Biochemist: An isoleucine on a target helix, next to a strand and loop rich in acidic residues, marks this site. The target is a thioredoxin domain-containing protein from Acidobacteriota, and the binder is a nanobody, numbered sequentially.

The target sequence: MRFLATTVILLGLAIHAFAGENLKLNPRLDYTSDSEDGPLITGDKMEAGAVAGKPAYIILYQEGCYNSKRQARRTVSLYEKYKGQVQFVVIDLDRYLSPAQQGLRKKYFHGIIPHVVVVDKSGAALYDADGEVDESIISGLLDKALQ

The starting nanobody: EVQLLESGGGLVQAGDSLRLSCAASGRTSSIFMVGWFRQAPGKEREFVAAIIWNLDITYYADSVKGRFTISRDNAKNTVYLQMNSLKPEDTAIYYCAAHRNGRGLNPEREDSYDYWGQGTQVTVSS

A model of the two together, with the target as the first chain:
């Protein structure tokens, strides 16, 4: 008598490869004016969306926008604080958007930049608003979402 | 629209406590944050404290940390400012203000708040 043993191979790597990594400001831009164009935030896996099970910070921005430049600075600062714990999704509306990013734009973006969203582990929005938002508000929300 | 009504101000002596109330009415589901500001005679209005309406996340000016506590009664649409160990320099008109959901926010900036109460006077004598 032999049991059928089904070996379930868990693809654990798929869980680990899901958000912007090594995020930094673009060193070629002047973040004190609206006179220069280019991606405001650079890094790896910039095409990523958010996945369930971790909180996420999402920014939608356009290049050359001074308000977006200020929020990009806050975004990189938050990334340094929360990397590894929080997913960072960076959507440059002037560049190619992945299918996941198109879904997030359709869900949250209403035409005013920058737009910031914070979701908890379940994907529920704790914050969803147009315009710049102070780093301390976002830190408070992320700390709550990590509890 | 949202209407805000402060109460609980008055004249007290240094070292006393007071509790201010900010009762919200109207479309209160649009509120994300409530803040307290104050304006002393001859000075600009300054931030005191703020609370995120539904999450109990609080912010305080350094001058009031450890003495003032902001809180909310979920059932009454009311935010409180408990002011302990009052000093003469706490003398001011105290205003509550509300920031509506869907807008960016700096909790310490007046221009982040969409609705304002009329203010309540707090006077602390030595």
């Amino acid at each position: 008598m032999r049991f059928l043993a089904t070996t379930v191979i868990l693809l654990g790597l798929a869980i680990h490869a899901f958000a912007g990594e090594n995020l930094k400001l673009n060193p070629r831009l002047d973040y004190t004016s609206d006179s220069e164009d280019g991606p405001l935030i650079t890094g790896d896996k910039m095409e990523a969306g958010a996945v369930a099970g971790k909180p996420a910070y999402i920014i939608l921005y356009q290049e050359g926008c001074y308000n977006s430049k200020r929020q990009a600075r806050r975004t990189v600062s938050l990334y340094e604080k929360y990397k590894g714990q929080v997913q960072f999704v960076v959507i440059d509306l002037d560049r190619y958007l992945s299918p996941a990013q198109q879904g997030l734009r359709k869900k949250y973006f209403h035409g005013i930049i920058p737009h910031v969203v914070v979701v908890d582990k379940s994907g529920a929005a704790l914050y969803d608003a147009d315009g710049e938002v102070d780093e301390s508000i976002i830190s408070g929300l992320l700390d709550k979402a990590l509890q | 629209e949202v209407q805000l009504l402060e109460s609980g101000g008055g004249l007290v002596q240094a070292g006393d406590s007071l509790r201010l109330s900010c009762a919200a009415s109207g479309r209160t589901s649009s509120i994300f944050m409530v803040g307290w500001f104050r304006q002393a005679p001859g000075k600009e209005r300054e931030f005191v404290a703020a609370i995120i309406w539904n999450l109990d996340i609080t912010y305080y000016a350094d001058s009031v940390k450890g003495r003032f506590t902001i809180s909310r009664d979920n059932a009454k649409n009311t935010v409180y400012l408990q002011m302990n160990s009052l000093k003469p320099e706490d003398t001011a008109i105290y205003y509550c203000a509300a920031h509506r959901n869907g807008r960016g926010l700096n909790p310490e900036r007046e221009d982040s708040y969409d609705y304002w109460g009329q203010g309540t006077q707090v006077t602390v004598s030595s």

Structural biologist: That isoleucine is the target's Ile137. All structures and outcomes here are computed, with each effect taken from comparing modelled interfaces instead of from measurement.

Biochemist: In the binder's CDR2, Tyr59 lies against the target's Ser136 and Ile137 and hydrogen-bonds to the Ser136 backbone. Is Y59F predicted to beat the starting design, our baseline?

Structural biologist: No, it binds worse in the prediction, with no reliable placement. Phenylalanine lacks only the hydroxyl, which suggests that hydrogen bond matters.

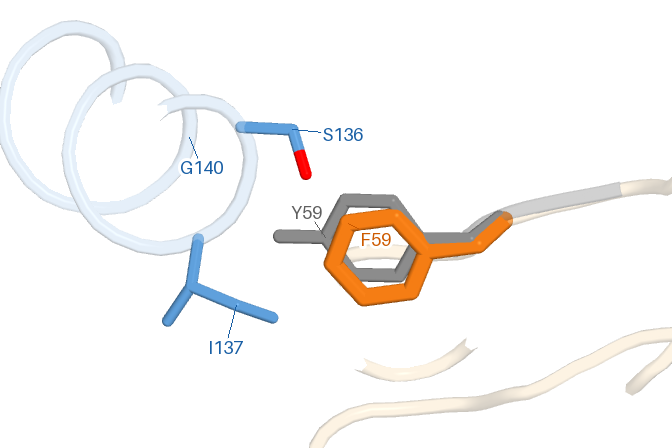
Y59F, overlaid on the earlier pose, near Ser136, Ile137 and Gly140, with the old side chain gray, the new orange and the target's residues blue. Dashes in these pictures mark polar contacts in a single prediction; the discussion ignores those that don't recur across predictions.

Biochemist: Phe32 in CDR1 rests on the target's Tyr127. Would F32L be expected to raise or lower binding?

Structural biologist: Lower it, most likely. The model finds no convincing pose. Leucine may be a poor substitute for a broad ring against tyrosine.

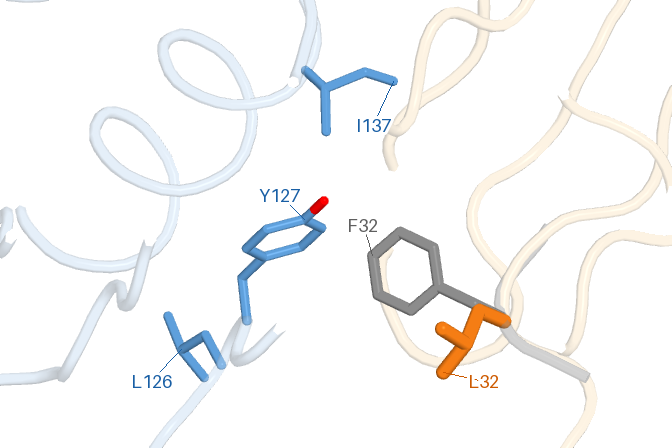
F32L, overlaid on the earlier pose, near Leu126, Tyr127 and Ile137.

Biochemist: Y59T/R103E replaces that same Tyr59 along with CDR3's Arg103, which grazes the target's Tyr127, Ala129 and Asp130. Is predicted binding unchanged?

Structural biologist: No, it goes down, and the docking is uncertain. Threonine may be too short to reach the helix, or glutamate may repel Asp130; this mutant cannot separate the two.

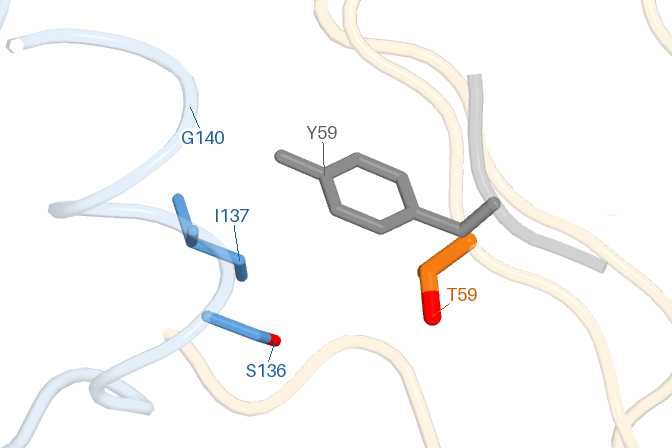
Y59T near Ser136, Ile137 and Gly140.

Biochemist: Ile52 in CDR2 just brushes the target's Leu141. What impact is expected from I52R?

Structural biologist: Negative, most likely, and no trustworthy pose emerges. A long, charged side chain probably sits badly beside that leucine.

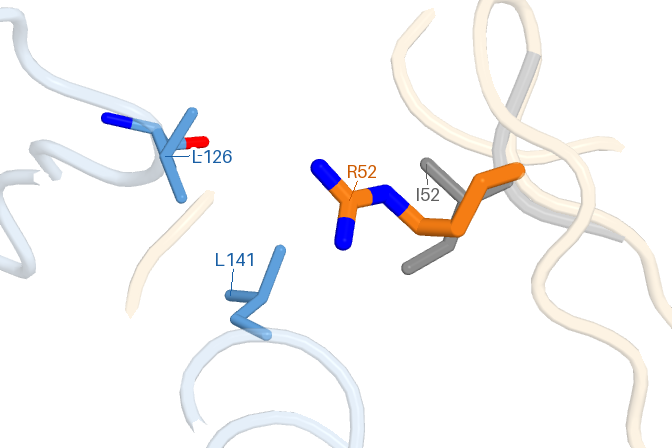
I52R, overlaid on the earlier pose, near Leu126 and Leu141.

Biochemist: Asn101 in CDR3 has no lasting target contact. Suppose I claim N101R is the better binder. Agree or disagree?

Structural biologist: Agree, it is predicted to bind far better and becomes the baseline. Arg101 has no stable contact either, so contacts don't explain the gain. Attraction to the target's nearby Asp128 is one possibility.

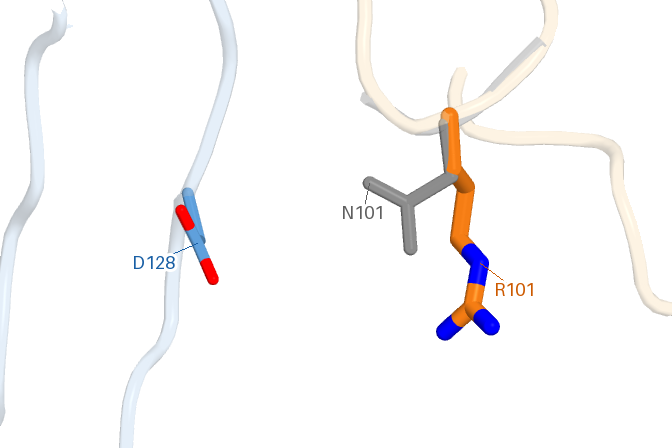
N101R near Asp128.

Biochemist: Ile57 in CDR2 sits against Gly140, Leu141 and Lys144 of the target helix. Should I57L raise or lower binding?

Structural biologist: Lower it sharply, by the prediction. Leucine keeps Gly140 and Leu141 but loses Lys144. The two side chains are isomers, so the position of the branch seems to determine the fit.

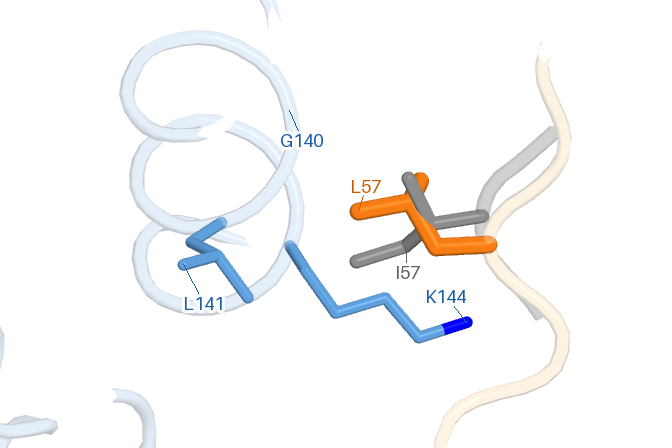
I57L near Gly140, Leu141 and Lys144.

Biochemist: Pro107 in CDR3 touches the target's Asp134 and Ile137. Does P107L leave binding unchanged?

Structural biologist: No, predicted binding goes up, and we carry it forward. Leu107 stays on Ile137 and makes a backbone hydrogen bond to Asp134, plausibly using the amide hydrogen that proline lacks. The binder's Leu55 also gains contact with Leu126, and Tyr59 bonds to the Ile137 backbone.

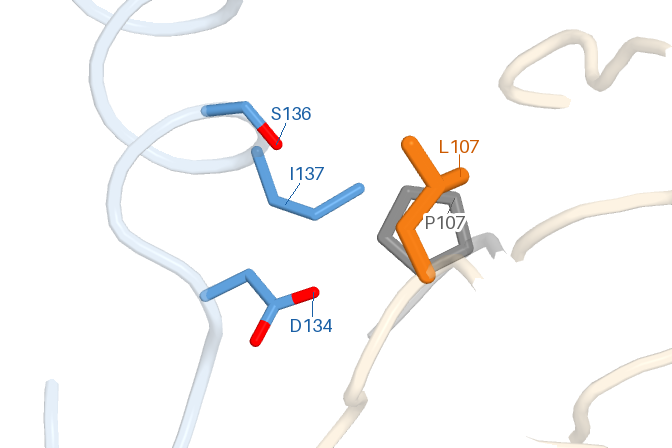
P107L near Asp134, Ser136 and Ile137.

Biochemist: How would you describe the impact of R103L, where the binder's arginine skims Tyr127, Ala129 and Asp130?

Structural biologist: Negligible, most likely, so Arg103 stays. Leucine makes the same glancing contacts, suggesting that the charge here contributes little.

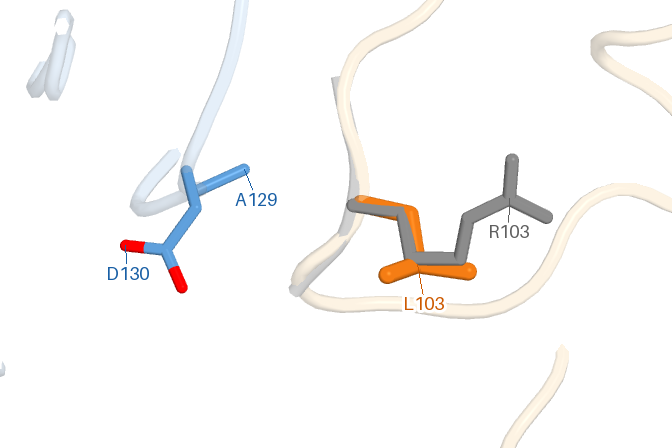
R103L near Ala129 and Asp130.

Biochemist: The binder's Leu107 has its backbone bond to Asp134 and its contact with Ile137. My claim is that L107H improves on the baseline.

Structural biologist: I disagree; modelled binding is worse. Histidine keeps both and adds a hydrogen bond to Asp134. However, the binder loses Leu55 against Leu126, Asn106 against Asp134, and Tyr59's bond to Ile137. A polar ring here may unsettle the wider interface.

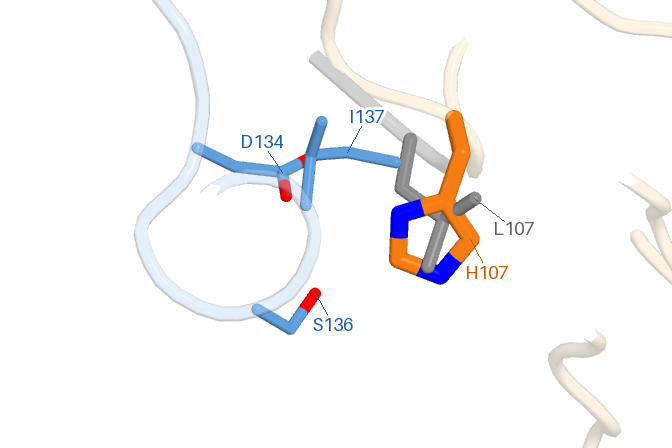
L107H near Asp134, Ser136 and Ile137.

Biochemist: Asn106 in CDR3 leans on the target's Asp134. Would N106M be expected to raise or lower binding?

Structural biologist: Raise it, most likely, making this the baseline. Methionine spreads across Arg74, Glu132, Val133 and Asp134. Its flexible, nonpolar chain probably covers the valine and the carbon stems of those charged residues.

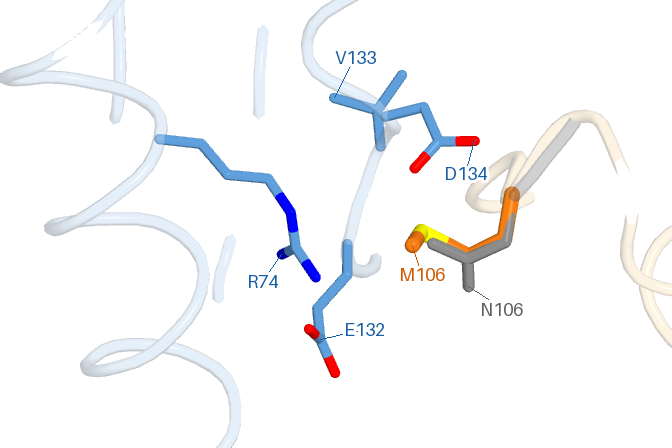
N106M near Arg74, Glu132, Val133 and Asp134.

Biochemist: Gly104 in CDR3 hydrogen-bonds to the target's Asp130, backbone to backbone. Does G104F leave predicted binding unchanged?

Structural biologist: Yes, essentially, so glycine stays. The bond survives and the ring touches Gly131. Apparently there is room for bulk but little reward for it.

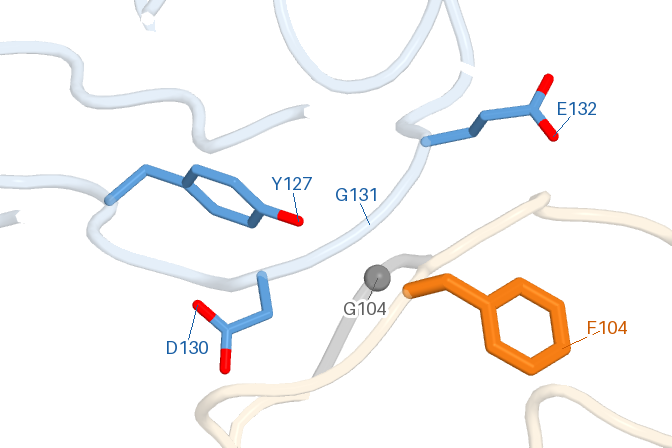
G104F near Tyr127, Asp130, Gly131 and Glu132.

Biochemist: Leu55 in CDR2 meets the target's Leu126. What is the expected impact of L55A?

Structural biologist: Negligible, and we keep leucine. Alanine loses the contact, while the binder's Tyr59 gains a bond to the Ser136 backbone. The leucine pairing looks dispensable.

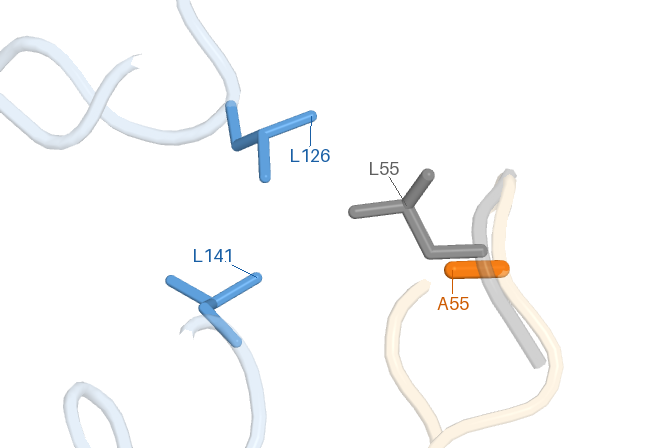
L55A near Leu126 and Leu141.

Biochemist: The binder's Ile52 now rests on Leu141. Say I claim that I52V binds better.

Structural biologist: I disagree; the prediction is about equal, and isoleucine remains. Valine loses Leu141, but the binder's Phe32 picks it up, perhaps compensating. A smaller nonpolar residue seems acceptable where arginine fares poorly.

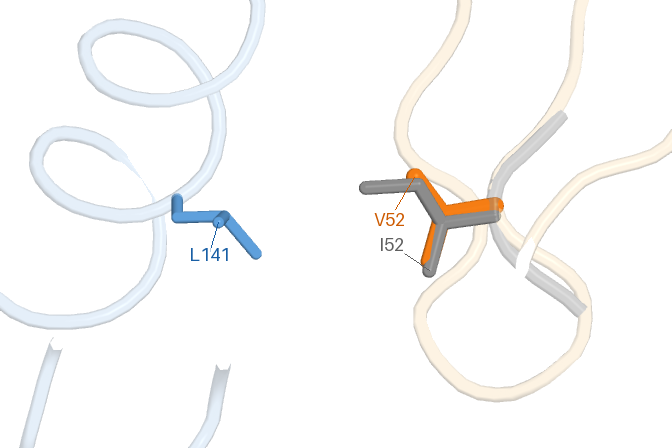
I52V near Leu141.

Biochemist: Leu105 in CDR3 pairs its backbone with those of the target's Glu132 and Asp134, and presses on Ile137. Should L105R raise or lower binding?

Structural biologist: The predicted drop is large. The backbone bonds persist, but the Ile137 contact disappears. Despite the acidic neighbours, this side chain probably needs to be hydrophobic.

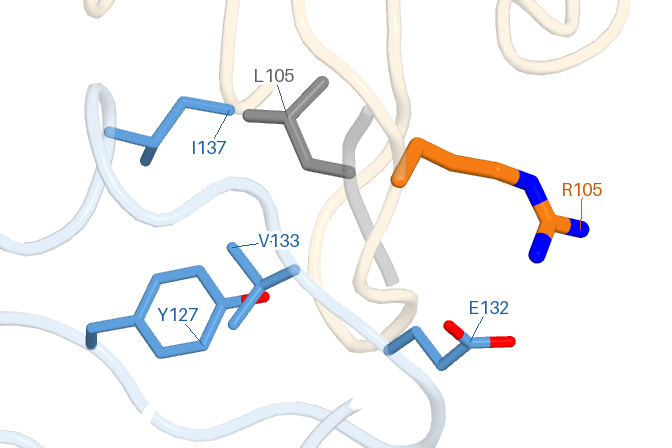
L105R near Tyr127, Glu132, Val133 and Ile137.

Biochemist: D56G/R103Y replaces CDR2's Asp56, which has no persistent target contact, and the lightly touching Arg103. Is binding unchanged?

Structural biologist: No, computed binding goes up, and both replacements join the baseline. Gly56 also lacks a lasting contact, and Tyr103 only grazes Tyr127, Ala129 and Asp130. Contacts offer no explanation, and neither replacement can be credited alone.

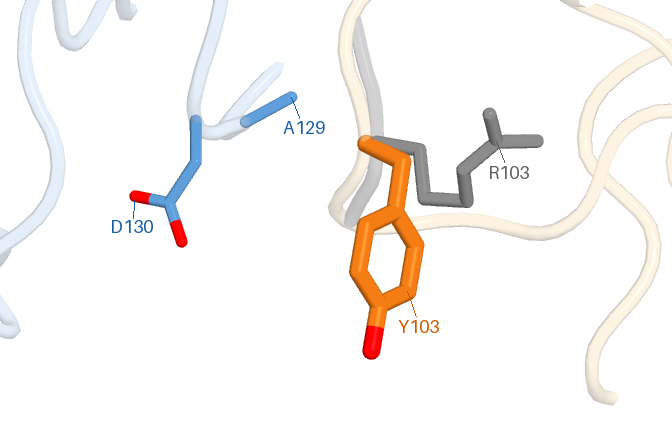
R103Y near Ala129 and Asp130.

Biochemist: Gly102 in CDR3 also hydrogen-bonds to the backbone of the target's Asp130. How would you describe the impact of G102S?

Structural biologist: Negative, most likely. Serine loses that bond, although the binder's Tyr103 settles against Asp130 and Gly131. The loop may need a backbone conformation that glycine adopts more easily.

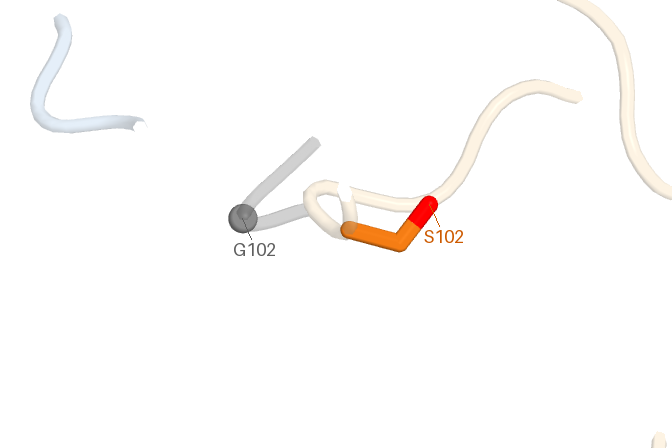
G102S, with the old binder overlaid on the new pose and no target residue close enough to draw.

Biochemist: Back to the binder's Leu107, bonded to Asp134 and touching Ile137. I claim L107F is better. Agree or disagree?

Structural biologist: Disagree; it is about equal in the model, so leucine stays. Phenylalanine keeps both interactions and also lies against Asp134. The binder's Tyr59 gains packing and a backbone bond at Ser136, while Leu55 loses Leu126. Given the histidine result, nonpolar character seems to matter more than ring shape.

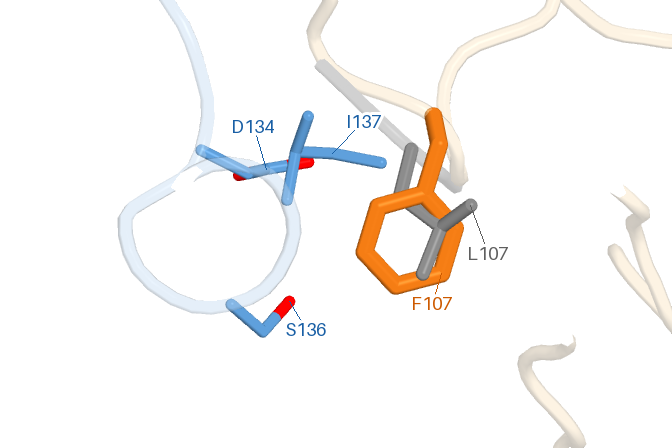
L107F near Asp134, Ser136 and Ile137.

Biochemist: Which design comes out best overall?

Structural biologist: The one carrying D56G/N101R/R103Y/N106M/P107L, predicted to bind far better than the start, with a confidently modelled interface.

Its sequence: EVQLLESGGGLVQAGDSLRLSCAASGRTSSIFMVGWFRQAPGKEREFVAAIIWNLGITYYADSVKGRFTISRDNAKNTVYLQMNSLKPEDTAIYYCAAHRRGYGLMLEREDSYDYWGQGTQVTVSS

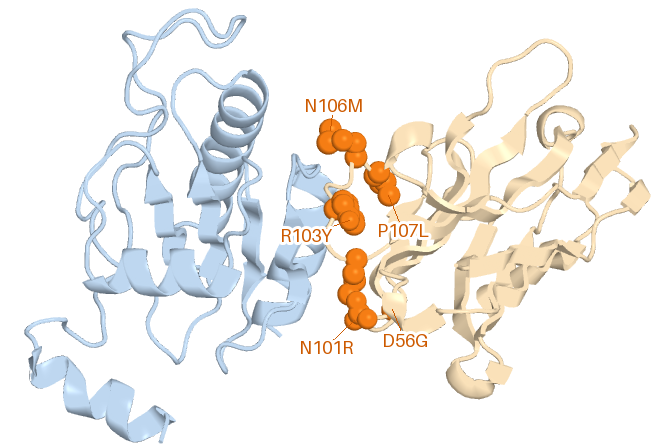
The final complex, with the target pale blue, the binder pale orange and the side chains that differ from the start as orange spheres.

Biochemist: So what does this target want from a binder?

Structural biologist: The predictions favor a CDR3 whose backbone pairs with the target's Asp130, Glu132 and Asp134, with glycine at binder position 102. They favor nonpolar cover for Ile137, supplied by the binder's Met33, Leu105 and a leucine or phenylalanine at 107, with Met106 reaching toward Arg74 and Val133. The binder does best keeping Ile57 and Tyr59 on the helix and Phe32 against Tyr127. Arg101 helps for reasons the contacts leave open, and Gly56 with Tyr103 helps as a pair.

Binder positions 55 and 104 look tolerant. The predictions argue against arginine at 52 or 105, histidine or proline at 107, and serine at 102, and even against conservative replacements at 32, 57 and 59.